# An antibody Fv against pseudouridine synthase D

The target was ribosomal large subunit pseudouridine synthase D from Enterobacteriaceae, possibly a single domain of it.

Target sequence: MAQRVQLTATISENQLGQRLDQALAEMFPDYSRSRIKEWILNQRVLVNGQLCDKPKEKVLGGEQVAIDAEIDEEIRFEAQDIPLDIVYEDDDILVINKPRDLVCASGRR

Starting Fv: VH: QVQLVQSGAEVKKPGASVKVSCKASGYDFTPFYMVWVRQAPGQGLEWMGDLSPYFNSIFYSENFKGRVTMTRDTSTSTVYMELSSLRSEDTAVYYCARYELIQRAFDHWGQGTLVTVSS VL: DIQMTQSPSSLSASVGDRVTITCQASQDVSNERSWYQQKPGKAPKLLIYYADKLEDGVPSRFSGSGSGQDYTLTISSLQPEDFATYYCLQTYSSSWTFGQGTKLEIK

This is the structural model for those sequences.
Amino acid sequence: MAQRVQLTATISENQLGQRLDQALAEMFPDYSRSRIKEWILNQRVLVNGQLCDKPKEKVLGGEQVAIDAEIDEEIRFEAQDIPLDIVYEDDDILVINKPRDLVCASGRR
Amino acid sequence: QVQLVQSGAEVKKPGASVKVSCKASGYDFTPFYMVWVRQAPGQGLEWMGDLSPYFNSIFYSENFKGRVTMTRDTSTSTVYMELSSLRSEDTAVYYCARYELIQRAFDHWGQGTLVTVSS
Amino acid sequence: DIQMTQSPSSLSASVGDRVTITCQASQDVSNERSWYQQKPGKAPKLLIYYADKLEDGVPSRFSGSGSGQDYTLTISSLQPEDFATYYCLQTYSSSWTFGQGTKLEIK
Repeated sequence: MAQRVQLTATISENQLGQRLDQALAEMFPDYSRSRIKEWILNQRVLVNGQLCDKPKEKVLGGEQVAIDAEIDEEIRFEAQDIPLDIVYEDDDILVINKPRDLVCASGRR
Repeated sequence: QVQLVQSGAEVKKPGASVKVSCKASGYDFTPFYMVWVRQAPGQGLEWMGDLSPYFNSIFYSENFKGRVTMTRDTSTSTVYMELSSLRSEDTAVYYCARYELIQRAFDHWGQGTLVTVSS
Repeated sequence: DIQMTQSPSSLSASVGDRVTITCQASQDVSNERSWYQQKPGKAPKLLIYYADKLEDGVPSRFSGSGSGQDYTLTISSLQPEDFATYYCLQTYSSSWTFGQGTKLEIK
């Protein structure tokens, strides 16, 4: 059973010089960095409307990102104790307590 | 001046297939999804699936999986929807529509293509 | 699949009336929901996207609201050209679902 993941956001100015995979993992904390890297390598990620398949590519800040990926059945584990939040982790999803504003540009062309 | 222009009406017999085209113009075709929606006479709207030309991704409704195939031709900015093993309950108007991730909505629609399935 | 249940199924109202149409989701779909108007023989037309954003060219008498599982389309002062069928749509889950529609007739 496949589930699709559709994500949008704008890379923060504070992320200047980060690798793309690192920047996206901070922006989308529900997903692990290795999952994000896989999506980039598999051409599931657009940066400013253009395909980017290089996880190491450095970001400048302000880039509009779109992700369209699929994940197989989710396996969920409940965290035993939460120092701050529930930790849910497998090959599909990593959830961390890191508040982030996801900014979606409203654009029609 | 976004336009989605669909192929003309079709009459088919049960068991046949139909292929409907949707040609896009007036915008950069590649970053947008094309969605297929149908409406049986006197009924509501039913999502069939969607295709992203750029992500090369296709997602089908389970109600049509196995009978529907969506393809695209980026050189002509055209997407196709083919429905096989037609039955009389497949008689409907078939719409294409444009979807964009930021809006999460279908902002432009084709004129519709009537497909009639009868003996 | 997420069910989207509209109410009422139909209604009649007079020019100038405030009209509300509701859409109840079987689970919270966040802001990934939209409203469409369809006149007989025509393709649907987008009115409201991303929960409450007014589409360009749509009159400001249309507005979207609601949270959780209960969503509302409001027409603040009904006009003769507003007679149509209205649909809500969720694009939150992997499978996308329209409401069954609400037919609005002008008295």

The site lay mainly on the target's strands, around Arg4 to Thr8, Val45 to Leu46 and Ala66 to Asp68. In the starting design, heavy Asp50 formed a salt bridge with target Arg4, CDR-H3 gathered around target Gln6 and Thr8, and the aromatic pair heavy Tyr54 and Phe55 lay against target Leu46.

Residues are numbered sequentially along each chain. All structures and effects on binding came from a structure prediction model, so they are plausible guesses rather than measurements.

## 1. Heavy Phe59Tyr + Leu101Met

Heavy Phe59Tyr + Leu101Met was predicted to improve binding and became the best design so far. In CDR-H2, Tyr59 kept the ring against target Arg4 and also reached target Glu70, with a hydrogen bond that phenylalanine could not make. In CDR-H3, the flexible Met101 retained contact with target Gln6, Thr8 and Ala66 and added Ile67. Either mutation, or both, could have supplied the gain.

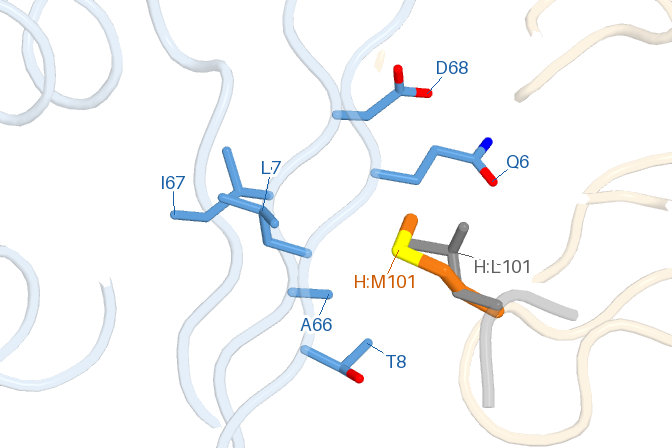
Heavy Leu101Met, with the old side chain in gray, the new one in orange, and target residues including Gln6, Thr8, Ala66 and Ile67 in blue. Only one of the repeated predictions is pictured each time, with dashes for its possible hydrogen bonds; the text follows the consensus of the predictions, so the two can differ.

## 2. Heavy Ser52Leu

Heavy Ser52Leu was predicted to impair binding severely and was discarded. This CDR-H2 serine had only grazed target Asp68. The variant could not be placed reliably on the target, so its contacts were unknown, but a bulky leucine may have crowded the acidic side chain.

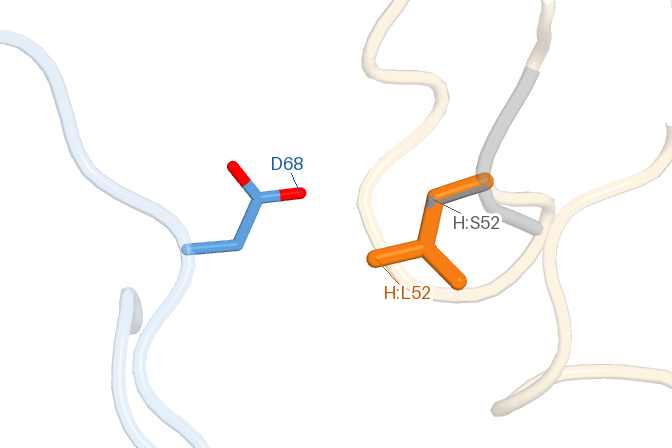
Heavy Ser52Leu near target Asp68, with the variant laid onto the earlier design's pose.

## 3. Heavy Phe55Asp + light Ser94Glu

Together, heavy Phe55Asp + light Ser94Glu were predicted to impair binding greatly, and neither was kept. Heavy Phe55 had rested on target Arg44, Val45, Leu46 and Asp68, while light Ser94 in CDR-L3 had hydrogen-bonded to the backbone of target Arg4. No dependable complex emerged. Both mutations put negative charge into the interface, and this variant could not separate their effects.

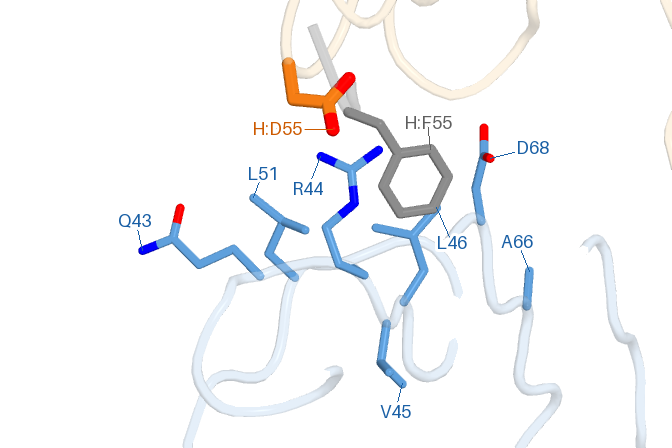
Heavy Phe55Asp, overlaid on the earlier design's pose, beside target Arg44, Val45, Leu46 and Asp68.

## 4. Heavy Tyr59Asp

Heavy Tyr59Asp was rejected, as it was predicted to impair binding sharply. The tyrosine had spanned target Arg4 and Glu70, hydrogen-bonding to the latter. The new binding geometry was uncertain, but aspartate probably lacked the reach to replace the ring, and target Glu70 may have repelled it.

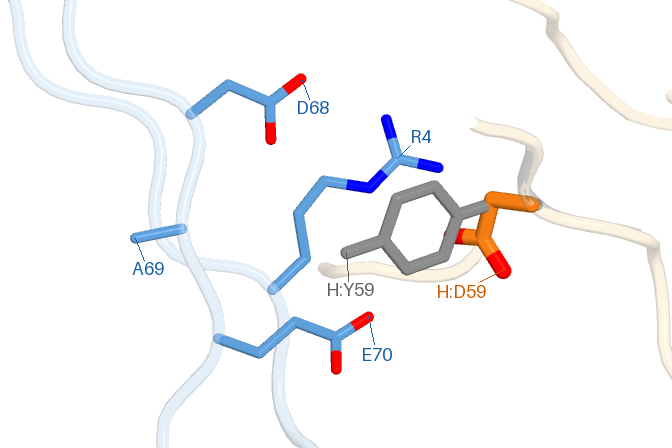
Heavy Tyr59Asp, superimposed on the earlier design's pose, near target Arg4, Asp68 and Glu70.

## 5. Heavy Tyr33Leu

In CDR-H1, heavy Tyr33Leu was predicted to impair binding strongly, so tyrosine stayed. It had lain against target Asp68 and hydrogen-bonded to both that residue and target Gln6. A leucine side chain cannot make such bonds, which may explain why the variant found no convincing placement.

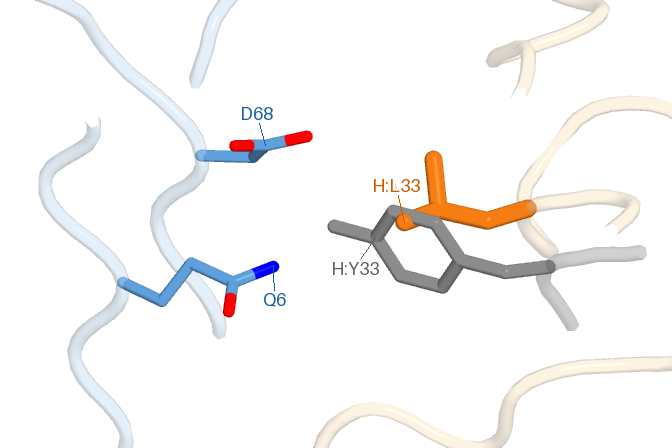
Heavy Tyr33Leu beside target Gln6 and Asp68.

## 6. Heavy Arg104Ile

Heavy Arg104Ile was predicted to impair binding and was set aside. The CDR-H3 arginine had pressed against target Gln6 and hydrogen-bonded to its backbone and side chain, whereas isoleucine hardly reached it. Heavy Tyr54 also lost target Leu51, and heavy Tyr59 lost its bond to target Glu70. New packing of heavy Phe55 against target Ala66 and Ile67 apparently did not compensate.

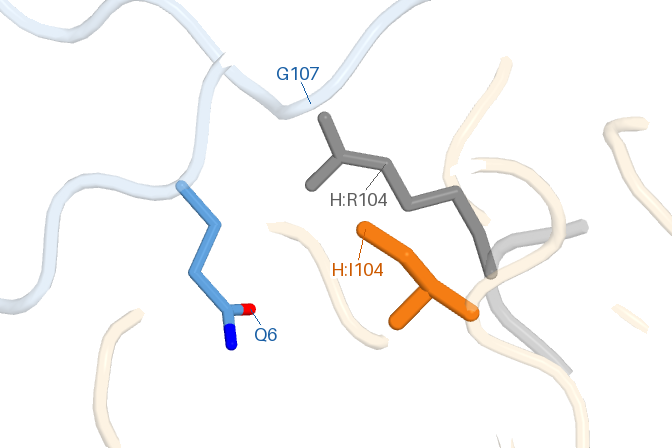
Heavy Arg104Ile near target Gln6 and Gly107, with the old binder laid onto the new pose.

## 7. Heavy Phe55Asp

On its own, heavy Phe55Asp was predicted to impair binding severely and was dropped. With no trustworthy structure, the likely explanation was that a carboxylate suited neither the hydrophobic target Val45 and Leu46 nor the acidic target Asp68. This mutation was enough to account for variant 3, leaving the effect of light Ser94Glu unknown.

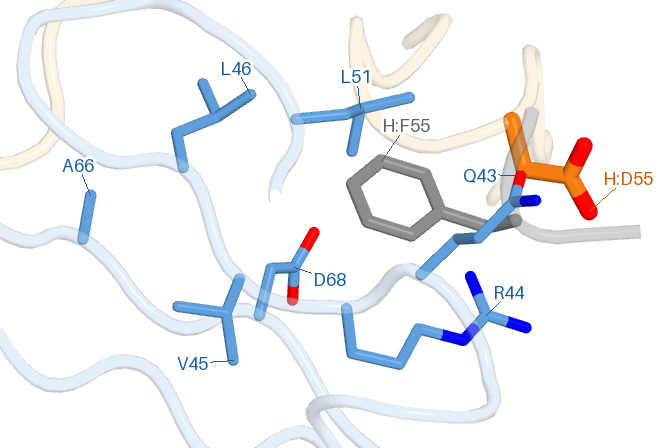
Heavy Phe55Asp with target Arg44, Val45, Leu46, Ala66 and Asp68.

## 8. Heavy Tyr54Gly + light Glu32Tyr

Heavy Tyr54Gly + light Glu32Tyr was predicted to improve binding, and both mutations joined the best design so far. Heavy Tyr54 had leaned on target Leu46, Gln50 and Leu51 and bonded to the Leu51 backbone; glycine only brushed that surface. Light position 32, in CDR-L1, had no lasting target contact before or after.

Heavy Phe55 spread onto target Ala66 and Ile67 but lost its backbone bond to target Arg44. Heavy Arg104 switched from the backbone of target Gln6 to that of Arg4, where light Ser94 lost a bond. The contacts did not clearly explain the gain. Glycine may have let CDR-H2 settle differently, but neither mutation was tested alone.

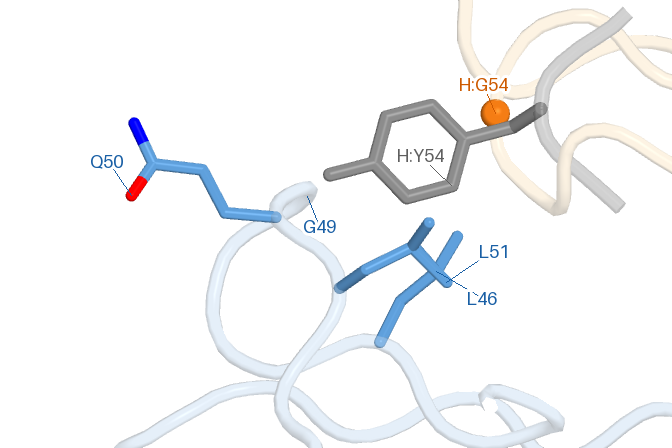
Heavy Tyr54Gly beside target Leu46, Gly49, Gln50 and Leu51.

## 9. Heavy Phe55Leu

Heavy Phe55Leu was predicted to impair binding, so phenylalanine remained. Leucine still met target Arg44, Val45 and Leu46 but gave up Ala66, Ile67 and Asp68. The Fv shifted, bringing heavy Pro31 to target Gly49 and heavy Asn56 to target Gln43, while heavy Arg104 and light Tyr92 lost contacts. Taken with the aspartate result, this suggested that the patch favored a broad ring as well as hydrophobicity.

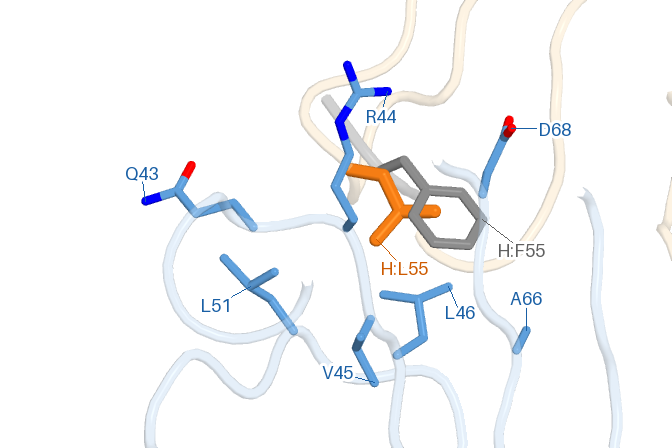
Heavy Phe55Leu among target Arg44, Val45, Leu46, Ala66 and Asp68.

## 10. Heavy Arg104Leu

Heavy Arg104Leu, predicted to impair binding greatly, was not retained. Leucine could not replace the hydrogen bond to the backbone of target Arg4 and scarcely met target Gln6. The backbones of light Ser93 and Ser94 also lost their bonds to target Arg4, suggesting that heavy Arg104 helped hold that strand against CDR-L3.

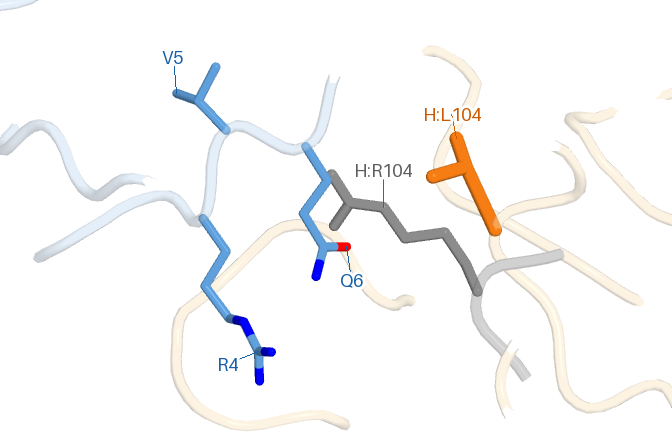
Heavy Arg104Leu beside target Arg4, Val5 and Gln6.

## 11. Light Trp96Tyr

In CDR-L3, light Trp96Tyr was predicted to impair binding and was left out. Packing against target Arg4 gave way to a hydrogen bond with it. Heavy Arg104 moved its bond from the backbone of target Arg4 to that of Gln6, and light Tyr92 lost hold of target Glu73. The wide indole surface was probably worth more than the new polar contact.

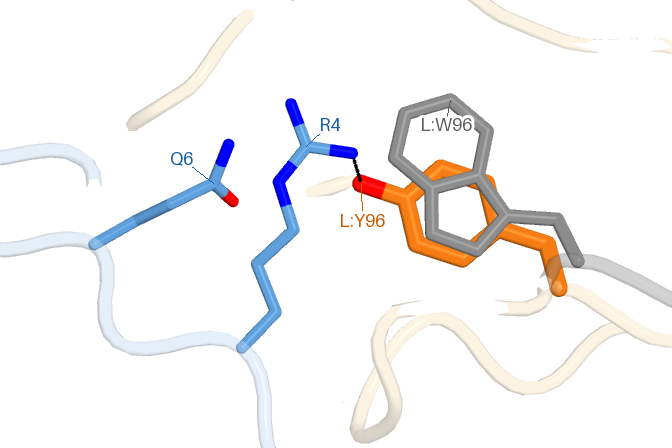
Light Trp96Tyr near target Arg4 and Gln6.

## 12. Light Ser94Thr

Light Ser94Thr was predicted to improve binding and entered the best design so far. Threonine preserved the backbone's hydrogen bonds to target Ala2 and Arg4 and added packing against target Ala2 and Glu70. Its extra methyl group plausibly filled a small gap without disturbing those bonds.

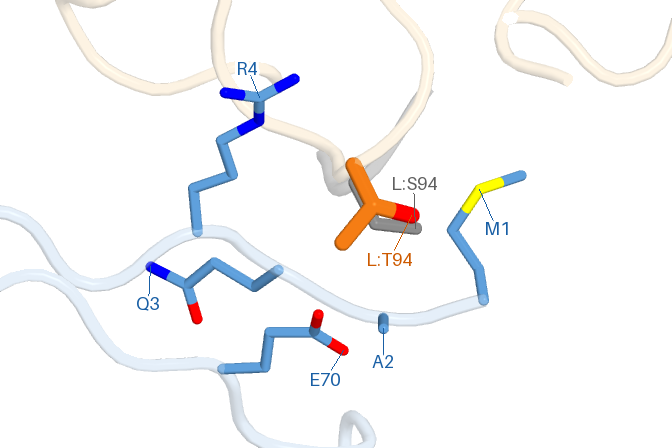
Light Ser94Thr beside target Ala2, Arg4 and Glu70.

## 13. Heavy Asp50Tyr + Met101Gly

The pair heavy Asp50Tyr + Met101Gly was predicted to impair binding sharply and was discarded. The first mutation removed the salt bridge partner of target Arg4, and the second removed the side chain covering target Gln6 and Thr8. No reliable arrangement was found, and either loss could have been responsible.

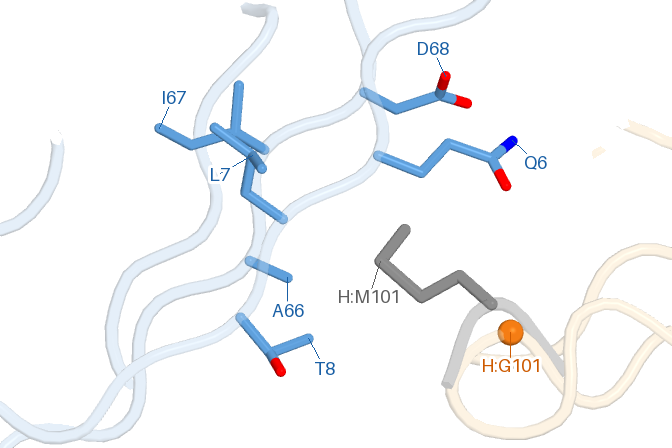
Heavy Met101Gly, overlaid on the earlier design's pose, near target Gln6, Thr8 and Ala66.

## 14. Heavy Tyr99Phe + light Tyr92Leu

Heavy Tyr99Phe + light Tyr92Leu was predicted to impair binding strongly, so both tyrosines stayed. Heavy Phe99 still touched target Gln6 but had no hydroxyl to bond with it. Light Leu92 kept contact with target Gln3 and the backbone bond with target Arg4, but lost both packing and hydrogen bonding to target Glu73. Heavy Arg104 also released the backbone of target Arg4. The lost polar contacts probably mattered, though each mutation's share was unresolved.

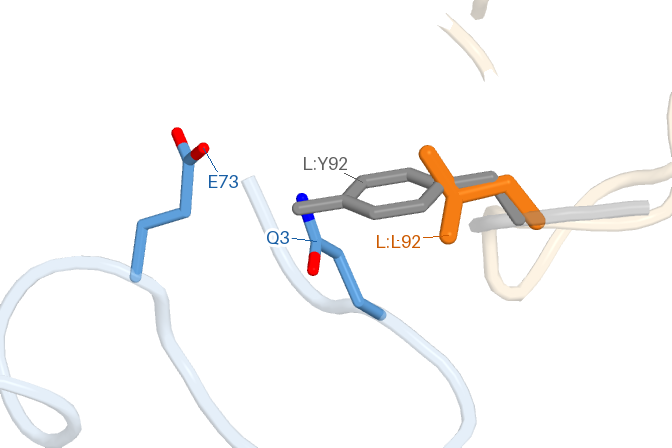
Light Tyr92Leu with target Gln3 and Glu73.

## 15. Heavy Arg104Gln

Heavy Arg104Gln was predicted to impair binding and was not adopted. Although polar, glutamine made none of arginine's bonds to target Arg4 and Gln6, and only skimmed Gln6. Light Ser93 and Thr94 lost their backbone bonds to target Arg4, despite some added packing nearby. With isoleucine, leucine and glutamine all falling short, the position seemed to need arginine's length and charged, hydrogen-donating tip.

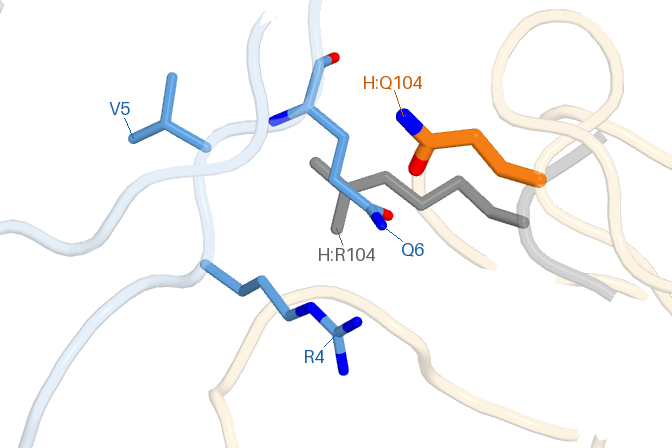
Heavy Arg104Gln beside target Arg4, Val5 and Gln6.

## The final design

The best design overall carried heavy Tyr54Gly + Phe59Tyr + Leu101Met and light Glu32Tyr + Ser94Thr. Together these were predicted to improve binding greatly over the start, and the interface was modelled with confidence.

Final Fv: VH: QVQLVQSGAEVKKPGASVKVSCKASGYDFTPFYMVWVRQAPGQGLEWMGDLSPGFNSIYYSENFKGRVTMTRDTSTSTVYMELSSLRSEDTAVYYCARYEMIQRAFDHWGQGTLVTVSS VL: DIQMTQSPSSLSASVGDRVTITCQASQDVSNYRSWYQQKPGKAPKLLIYYADKLEDGVPSRFSGSGSGQDYTLTISSLQPEDFATYYCLQTYSTSWTFGQGTKLEIK

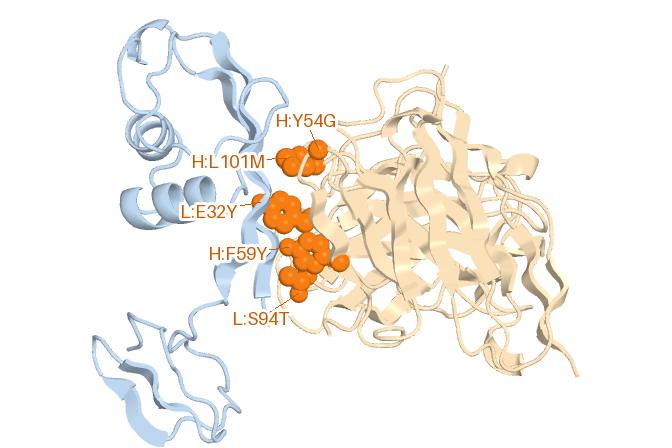
The whole final complex, with the target in pale blue, the Fv in pale orange and the side chains that differ from the start as orange spheres.

## What this target wants from a binder

The predictions favored a close hold on target Arg4 and Gln6. Around target Arg4, that meant an acid at heavy 50 and a broad ring at light 96, with arginine at heavy 104 linking the Arg4 backbone to Gln6. Threonine at light 94 added packing while preserving backbone bonds. Tyrosines at heavy 33, 59 and 99 and light 92 combined packing with hydrogen bonds to target Asp68, Glu70, Gln6 and Glu73, respectively. The patch around target Val45 and Leu46 was best served by phenylalanine at heavy 55, and methionine at heavy 101 covered target Thr8. The evidence for heavy 50, 54, 99 and 101 and light 32 and 92 came only from paired mutations.

The predictions disfavored aspartate at heavy 55 or 59, a bulky leucine at heavy 52, shorter substitutes for heavy Arg104, and smaller replacements for the rings at heavy 33, heavy 55 and light 96.